Client: The target is a pyridoxamine 5'-phosphate oxidase family protein from Actinomycetota.

Target sequence: MIDADMRLIVEAAKLTFVATVRPDGSPSLSPKASARVYDDEHIAFMNIASPGTIENLTADPRIEMNTVDIFRRRGYRFTGTAAIHDRESPVYQWLHSWLLDLNGPGYPAHEAVLVHVDRVQPIMSPAYAFGGGDETALVAEWSKKYQAGQSEMEKM

Starting minibinder: SFVDGMSKDEKREWMIEIDMAYRQLGLPKLIAIEMFSQFGKLAAGIVEAIKNDDHEALKEFHKQLLAS

Structure prediction before any mutation:
Amino acid sequence: MIDADMRLIVEAAKLTFVATVRPDGSPSLSPKASARVYDDEHIAFMNIASPGTIENLTADPRIEMNTVDIFRRRGYRFTGTAAIHDRESPVYQWLHSWLLDLNGPGYPAHEAVLVHVDRVQPIMSPAYAFGGGDETALVAEWSKKYQAGQSEMEKM
Amino acid sequence: SFVDGMSKDEKREWMIEIDMAYRQLGLPKLIAIEMFSQFGKLAAGIVEAIKNDDHEALKEFHKQLLAS
């Protein structure tokens, strides 16, 4: 289900938005910076500070994940179901080890969420349809744009 | 703005996750917050359009999201 390109994008994007269902049936949107591909059918993320996301998934495990690479200007929409994993789970331990390597000891990590992916749909910038679809050129262009934006913020 | 409409707990959640994401990307935190505030505003607009069954607003927000 999860191929090499989907793995590349999840690992490169660094931010994924997750949609969950609140108790009143309304949608909730939460950012996750710890989403990683666990295997060919699963993506995991850590609950760092999102007790509402955990509450929603406990009552209704349906989840959608939107991962977009802001340089490549493309990504994926993953639809699936979530399971909550505590500190004893291999999923939690695998993700927690990575989280501590990134952020240092003692960084908060309450539960791991393991998402079984049922459906994947691509998200593509229009530039791929009418701009010749040159990913390398898009990466260079957007890298330059973000660098210029950084320079303007520093002059403020 | 999108951030002004969030609860205290939601603001904390978003600040932590966006900071972690942008440290990994190597972008300054202030620029990351501004960029993801605009992205979050567009994403919230898409959710609102779905709730209101507003197909024209949905098309426009999707176009804005992809064109950035």

Consultant: The structures and binding outcomes here are all computed predictions, not measurements.

Client: What does S68L do to the starting binder?

Consultant: It is predicted to be neutral. Position 68 ends the binder chain, and serine and leucine alike only graze target R73 and W142, so the added hydrophobic surface probably has little to cover. Binder L27 picks up a contact with target Y146, but the starting design remains the incumbent.

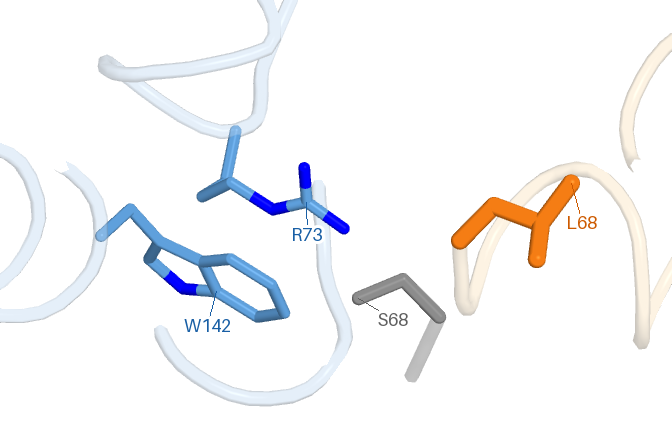
S68L beside target R73 and W142, with the old side chain gray, the new one orange and target residues blue. Dashes in these pictures mark polar contacts in a single prediction; only those that persist from model to model count as bonds in the text.

Client: What about I31Y/F39Y?

Consultant: Predicted affinity stays about level, and neither mutation is kept. Both lie in the binder's second helix. Position 31 trades target G149, Q150 and M153 for Y146, while position 39 keeps target F17 and adds L29. The tyrosines seem to redistribute contacts without a net gain.

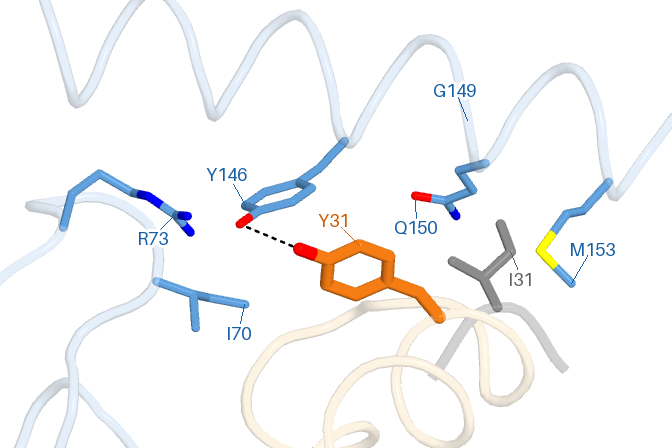
I31Y with target Y146, G149, Q150 and M153.

Client: How does E13L/L27F fare?

Consultant: It is predicted to be deleterious and is dropped. E13, in the binder's first helix, forms a salt bridge with target K32 and hydrogen bonds with target S30 and S50, while binder loop residue L27 only brushes target I70. Leucine cannot replace those polar interactions, a plausible cause, but this design cannot be placed reliably and neither mutation is isolated.

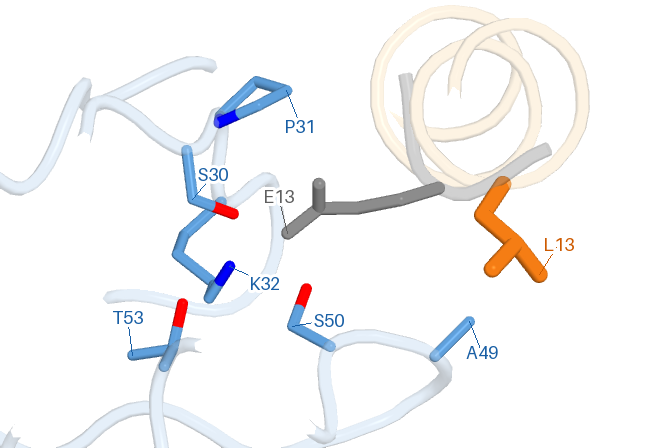
E13L with target S30, K32 and S50.

Client: And I16F/L25Y?

Consultant: Predicted affinity falls, so the incumbent stays. In its first helix, I16 lies at the edge of contact with target I48, A49 and Y107, and L25 rests against target K14. Aromatic rings might crowd these sites, but the new binding geometry is too uncertain to tell.

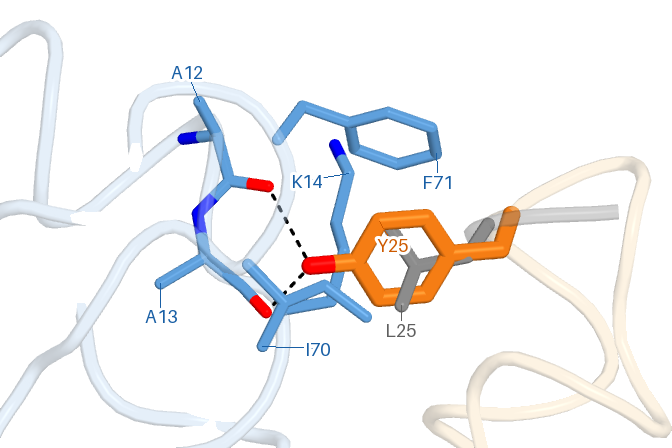
L25Y near target A13, K14, I70 and F71.

Client: What happens with L27I/F36Y?

Consultant: The prediction is neutral, and the pair is left behind. Binder position 27 goes from skimming target I70 to sitting against target F71. In the second helix, F36 touches target L15, whereas the tyrosine finds no steady partner. The gain and loss may offset each other.

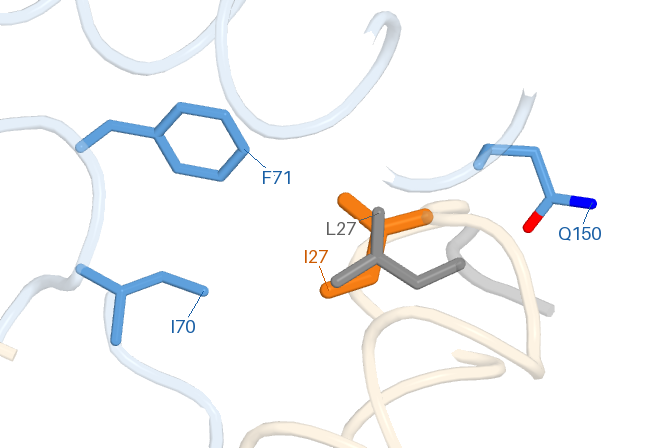
L27I with target I70, F71 and Q150.

Client: What about E13D/Q24F?

Consultant: Predicted affinity rises sharply, making this the incumbent. Binder D13, though shorter, retains the bonds to target S30, S50 and K32 and adds contact with target A49. Binder Q24, also in the first helix, touches target K14, W98 and L102 and hydrogen bonds to the target A33 backbone. Phenylalanine instead lies against target L102, N103 and Y107, where the leucine and tyrosine plausibly suit a nonpolar ring.

The pose also shifts. Binder W14 gains a hydrogen bond to the target L29 backbone, and the binder L25 backbone gains one to target K14, while binder R23 loses its bond to target N103. Neither mutation can take sole credit.

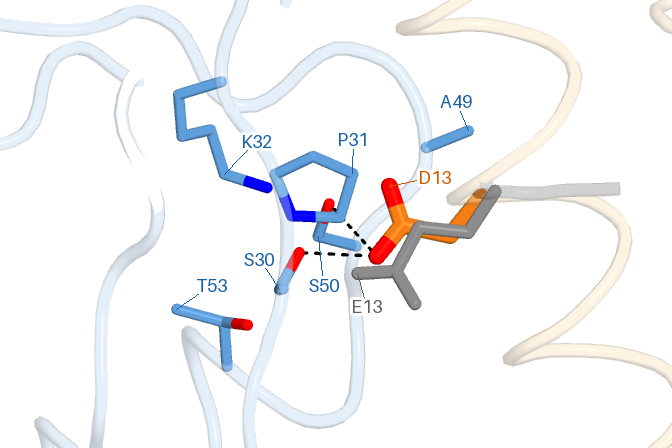
E13D with target S30, K32, A49 and S50.

Client: On that background, what does E17M/D19L do?

Consultant: It is predicted to be strongly deleterious and is not kept. In the binder's first helix, E17 sits against target P31 and K32 and hydrogen bonds to the target A33 backbone. Methionine keeps the packing and reaches target I48, but loses the bond. D19L removes a hydrogen bond to target Y107, and binder M20 loses target I48. This design alone cannot say which loss matters.

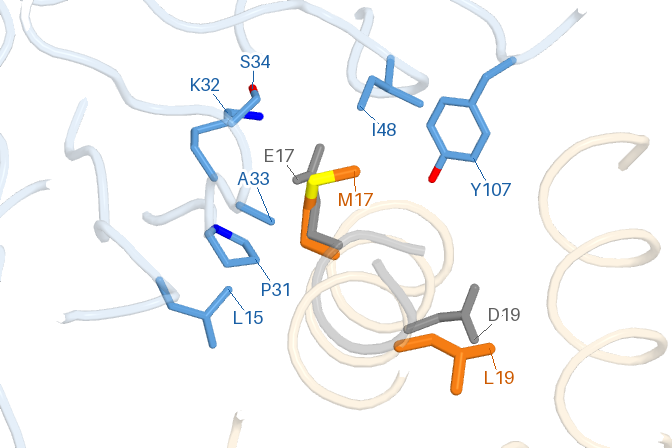
E17M/D19L with target P31, K32, A33, I48 and Y107.

Client: And E17D/L66F?

Consultant: Predicted affinity falls steeply, and the incumbent stands. The contacts explain this poorly. Binder D17 keeps the glutamate's partners, including the backbone bond, and position 66 in the fourth helix extends from target P108 to I48 and Y107 as well. Elsewhere, binder D13 loses target A49 and binder M20 loses target I48, perhaps reflecting a disturbed fit.

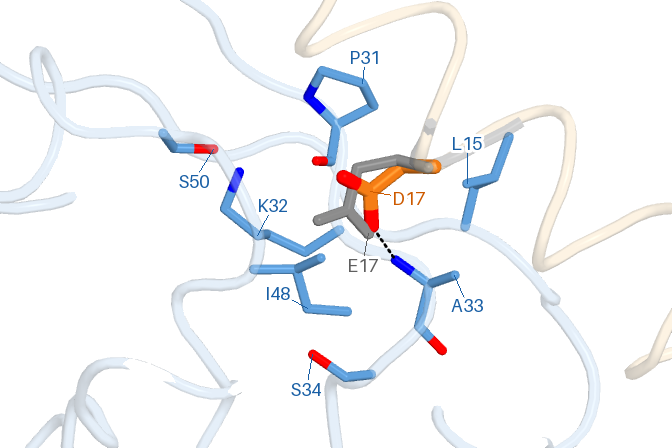
E17D with target P31, K32, A33 and I48.

Client: How does L27G/M35D come out?

Consultant: Strongly deleterious in the prediction, so it is discarded. In the incumbent, L27 leans on target K14, and M35 of the second helix meets target L15 and F17. The new design has no dependable placement. Glycine may loosen the loop, and aspartate would put a charge against a hydrophobic patch.

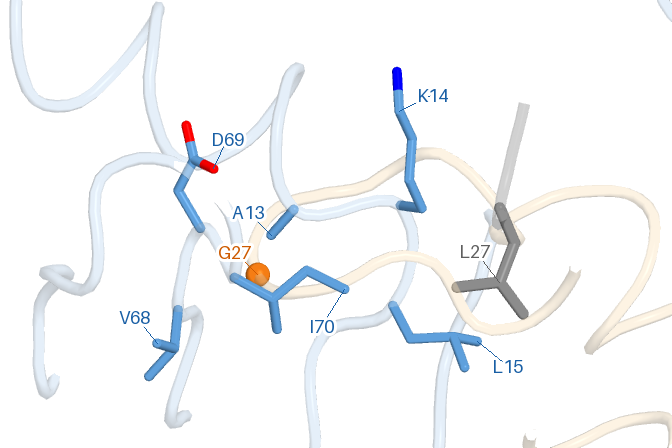
L27G, laid onto the earlier design's pose, with target K14, L15 and I70.

Client: What about E17F/L27E?

Consultant: A large fall in predicted affinity leaves the incumbent in place. Phenylalanine cannot reproduce binder E17's hydrogen bond to the target A33 backbone, and glutamate replaces the leucine lying against target K14. Either could matter, since the new contacts cannot be modelled with confidence.

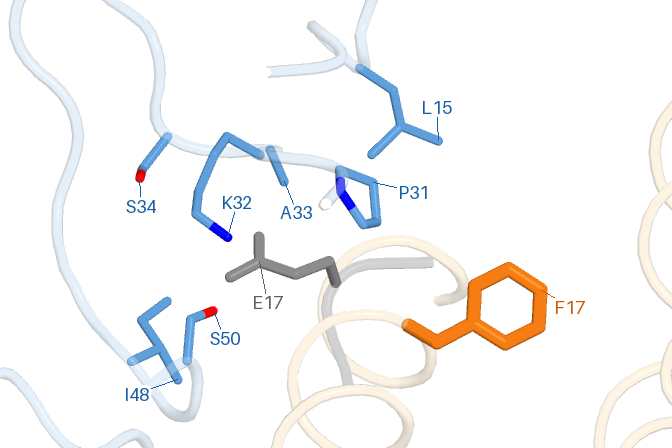
E17F, laid onto the earlier design's pose, with target P31, K32 and A33.

Client: And E17W/P28M?

Consultant: This pair is predicted to be highly deleterious and is dropped. Tryptophan puts a bulky ring where binder E17 meets target P31, K32 and A33, while methionine replaces a rigid loop proline that contacts target I70 and F71. Crowding and loop flexibility are possible causes, though no trustworthy pose emerges to check them.

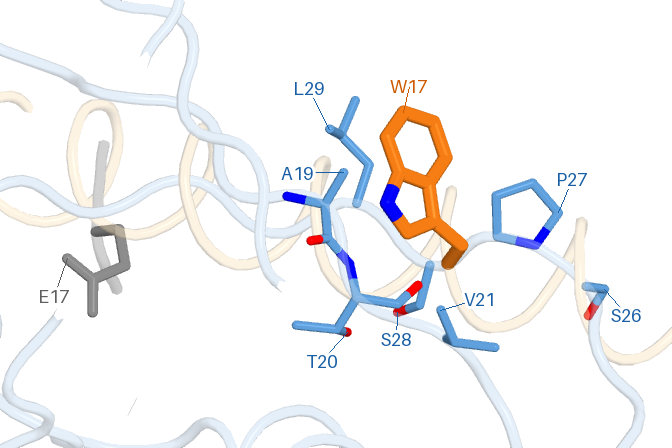
E17W, laid onto the earlier design's pose, with target S26, P27, S28 and L29.

Client: What does D19L do alone?

Consultant: It is predicted to be beneficial and joins the incumbent. Binder D19's hydrogen bond to target Y107 disappears and leucine makes no lasting target contact, so the contacts do not explain the gain. Leucine's greater preference for helices might contribute. The result also points to E17M as the damaging part of E17M/D19L.

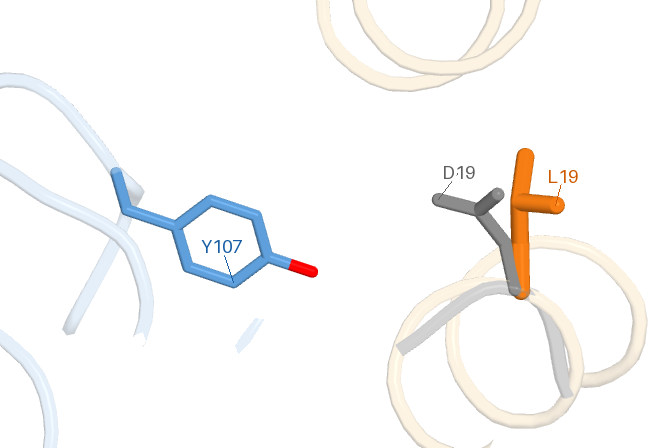
D19L with target Y107.

Client: How about A21S?

Consultant: Predicted affinity is essentially unchanged, so alanine stays. A21, in the binder's first helix, nestles against target K14 and L15. Serine keeps the latter contact and hydrogen bonds to the target K14 backbone, while other contacts come and go. The new bond may only repay the cost of taking a hydroxyl out of water.

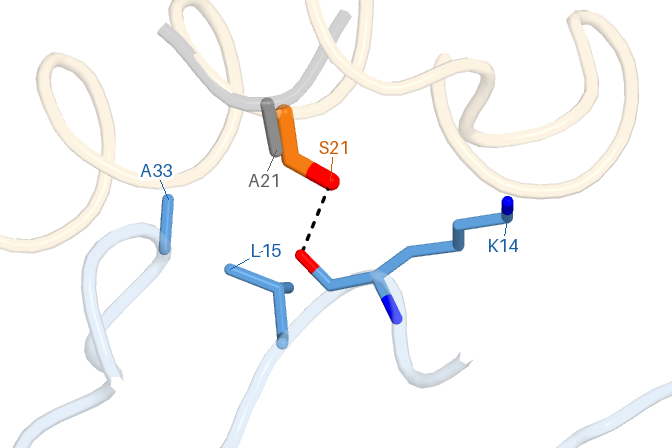
A21S with target K14, L15 and A33.

Client: What happens with D13Y/E17G?

Consultant: Predicted affinity falls a long way, and neither mutation is kept. Binder Y13 lies against target A49, S50 and P51 but lacks the aspartate's bonds to target S30, S50 and K32. Binder G17 hardly reaches the target and loses the bond to its A33 backbone. Removing both carboxylates probably strips out the polar center of the interface.

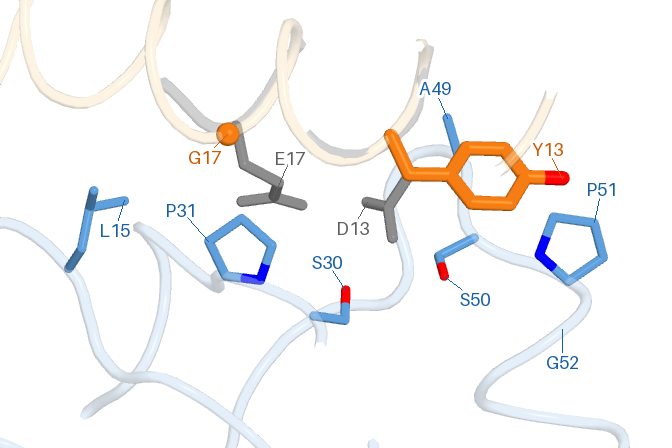
D13Y/E17G with target S30, P31, A49, S50 and P51.

Client: And A21I?

Consultant: The mutation is predicted to be deleterious and is set aside. Isoleucine retains target K14 and L15 and adds A33. However, target K14 loses its hydrogen bond with the binder L25 backbone and its contact with binder L27. The branched side chain may push its neighbors out of position.

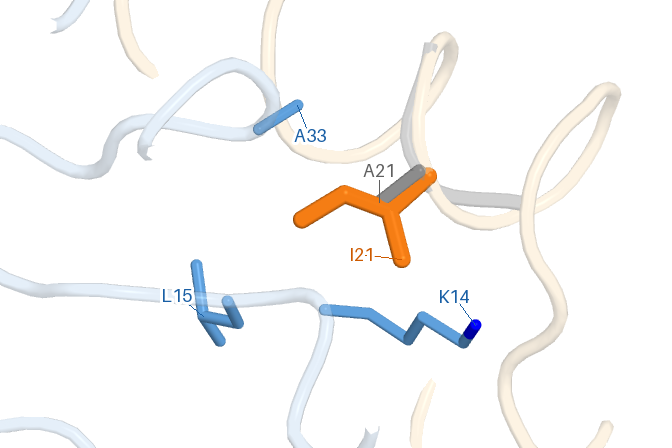
A21I with target K14, L15 and A33.

Client: What does L25K/K29Q do?

Consultant: Predicted affinity rises, and this design becomes the incumbent. At the end of the binder's first helix, K25 keeps leucine's backbone bond to target K14 and its contacts with target A33 and L102. It gives up target W98 but adds hydrogen bonds to the target backbone at A13 and A33, plausibly because its long chain carries an amino group to carbonyl oxygens. In the second helix, K29 only skirts target Q150 and E154, whereas glutamine settles against that Q150. Either mutation, or both, may supply the gain.

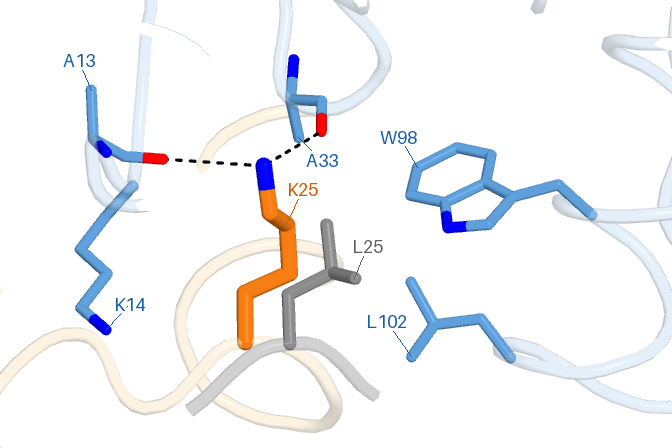
L25K with target A13, K14, A33, W98 and L102.

Client: What about A21D?

Consultant: It is predicted to be strongly deleterious and is not adopted. Alanine's contacts with target K14 and L15 vanish, aspartate finds no stable replacement, and the pose shifts. Binder K25 loses its bond to target A13, and binder M20 and P28 lose target S34 and F71 respectively. Together with the serine and isoleucine results, this suggests a site suited to a small, uncharged residue.

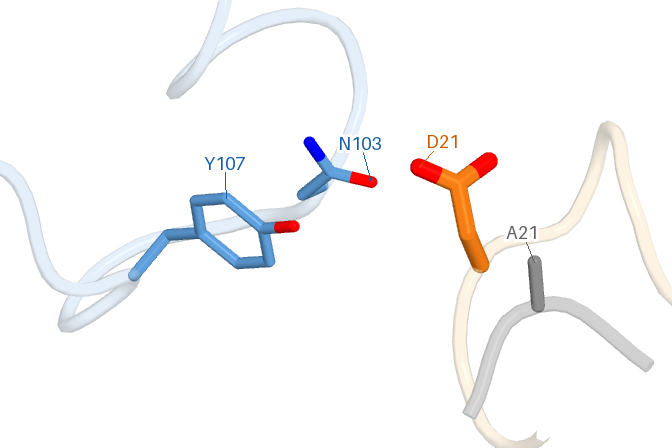
A21D, with the old binder laid onto the new pose, and target N103 and Y107.

Client: Which design is best overall?

Consultant: The one carrying E13D/D19L/Q24F/L25K/K29Q. Its predicted affinity is far above the starting design's, and its interface is modelled with confidence.

Final sequence: SFVDGMSKDEKRDWMIEILMAYRFKGLPQLIAIEMFSQFGKLAAGIVEAIKNDDHEALKEFHKQLLAS

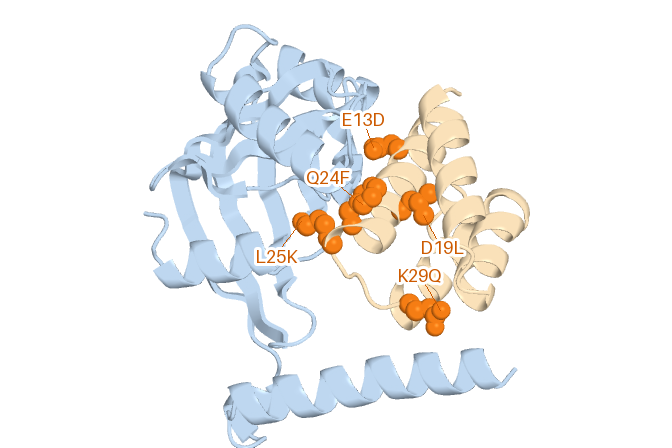
The final complex, with the target pale blue, the binder pale orange and side chains that differ from the start as orange spheres.

Client: So what does this target want from a binder?

Consultant: The predictions favor an interface carried by the binder's first helix. Its polar center is an acid at 13, aspartate in the best design, facing target S30, K32 and S50, and glutamate at 17 reaching the target A33 backbone. Every design replacing E17 loses heavily in predicted affinity, even with aspartate, though each carries a second mutation.

Further along the binder, they favor leucine over aspartate at 19 and alanine or serine at 21. Phenylalanine at 24 against target L102 and N103, and lysine at 25 bonding to the target backbone, are each supported as part of a pair, the lysine alongside glutamine at 29.

Binder E10 pairs with target R22, binder W14 covers target F17, L29 and P31, and binder M20 meets target W98 and L99, although no mutation tests these roles. Nonpolar binder residues L27, P28 and M35 extend the interface and look worth preserving, again on evidence from paired mutations.

The predictions argue against removing the acids at binder positions 13 and 17, putting bulk or negative charge at 21, and, more tentatively, placing acids at 27 or 35.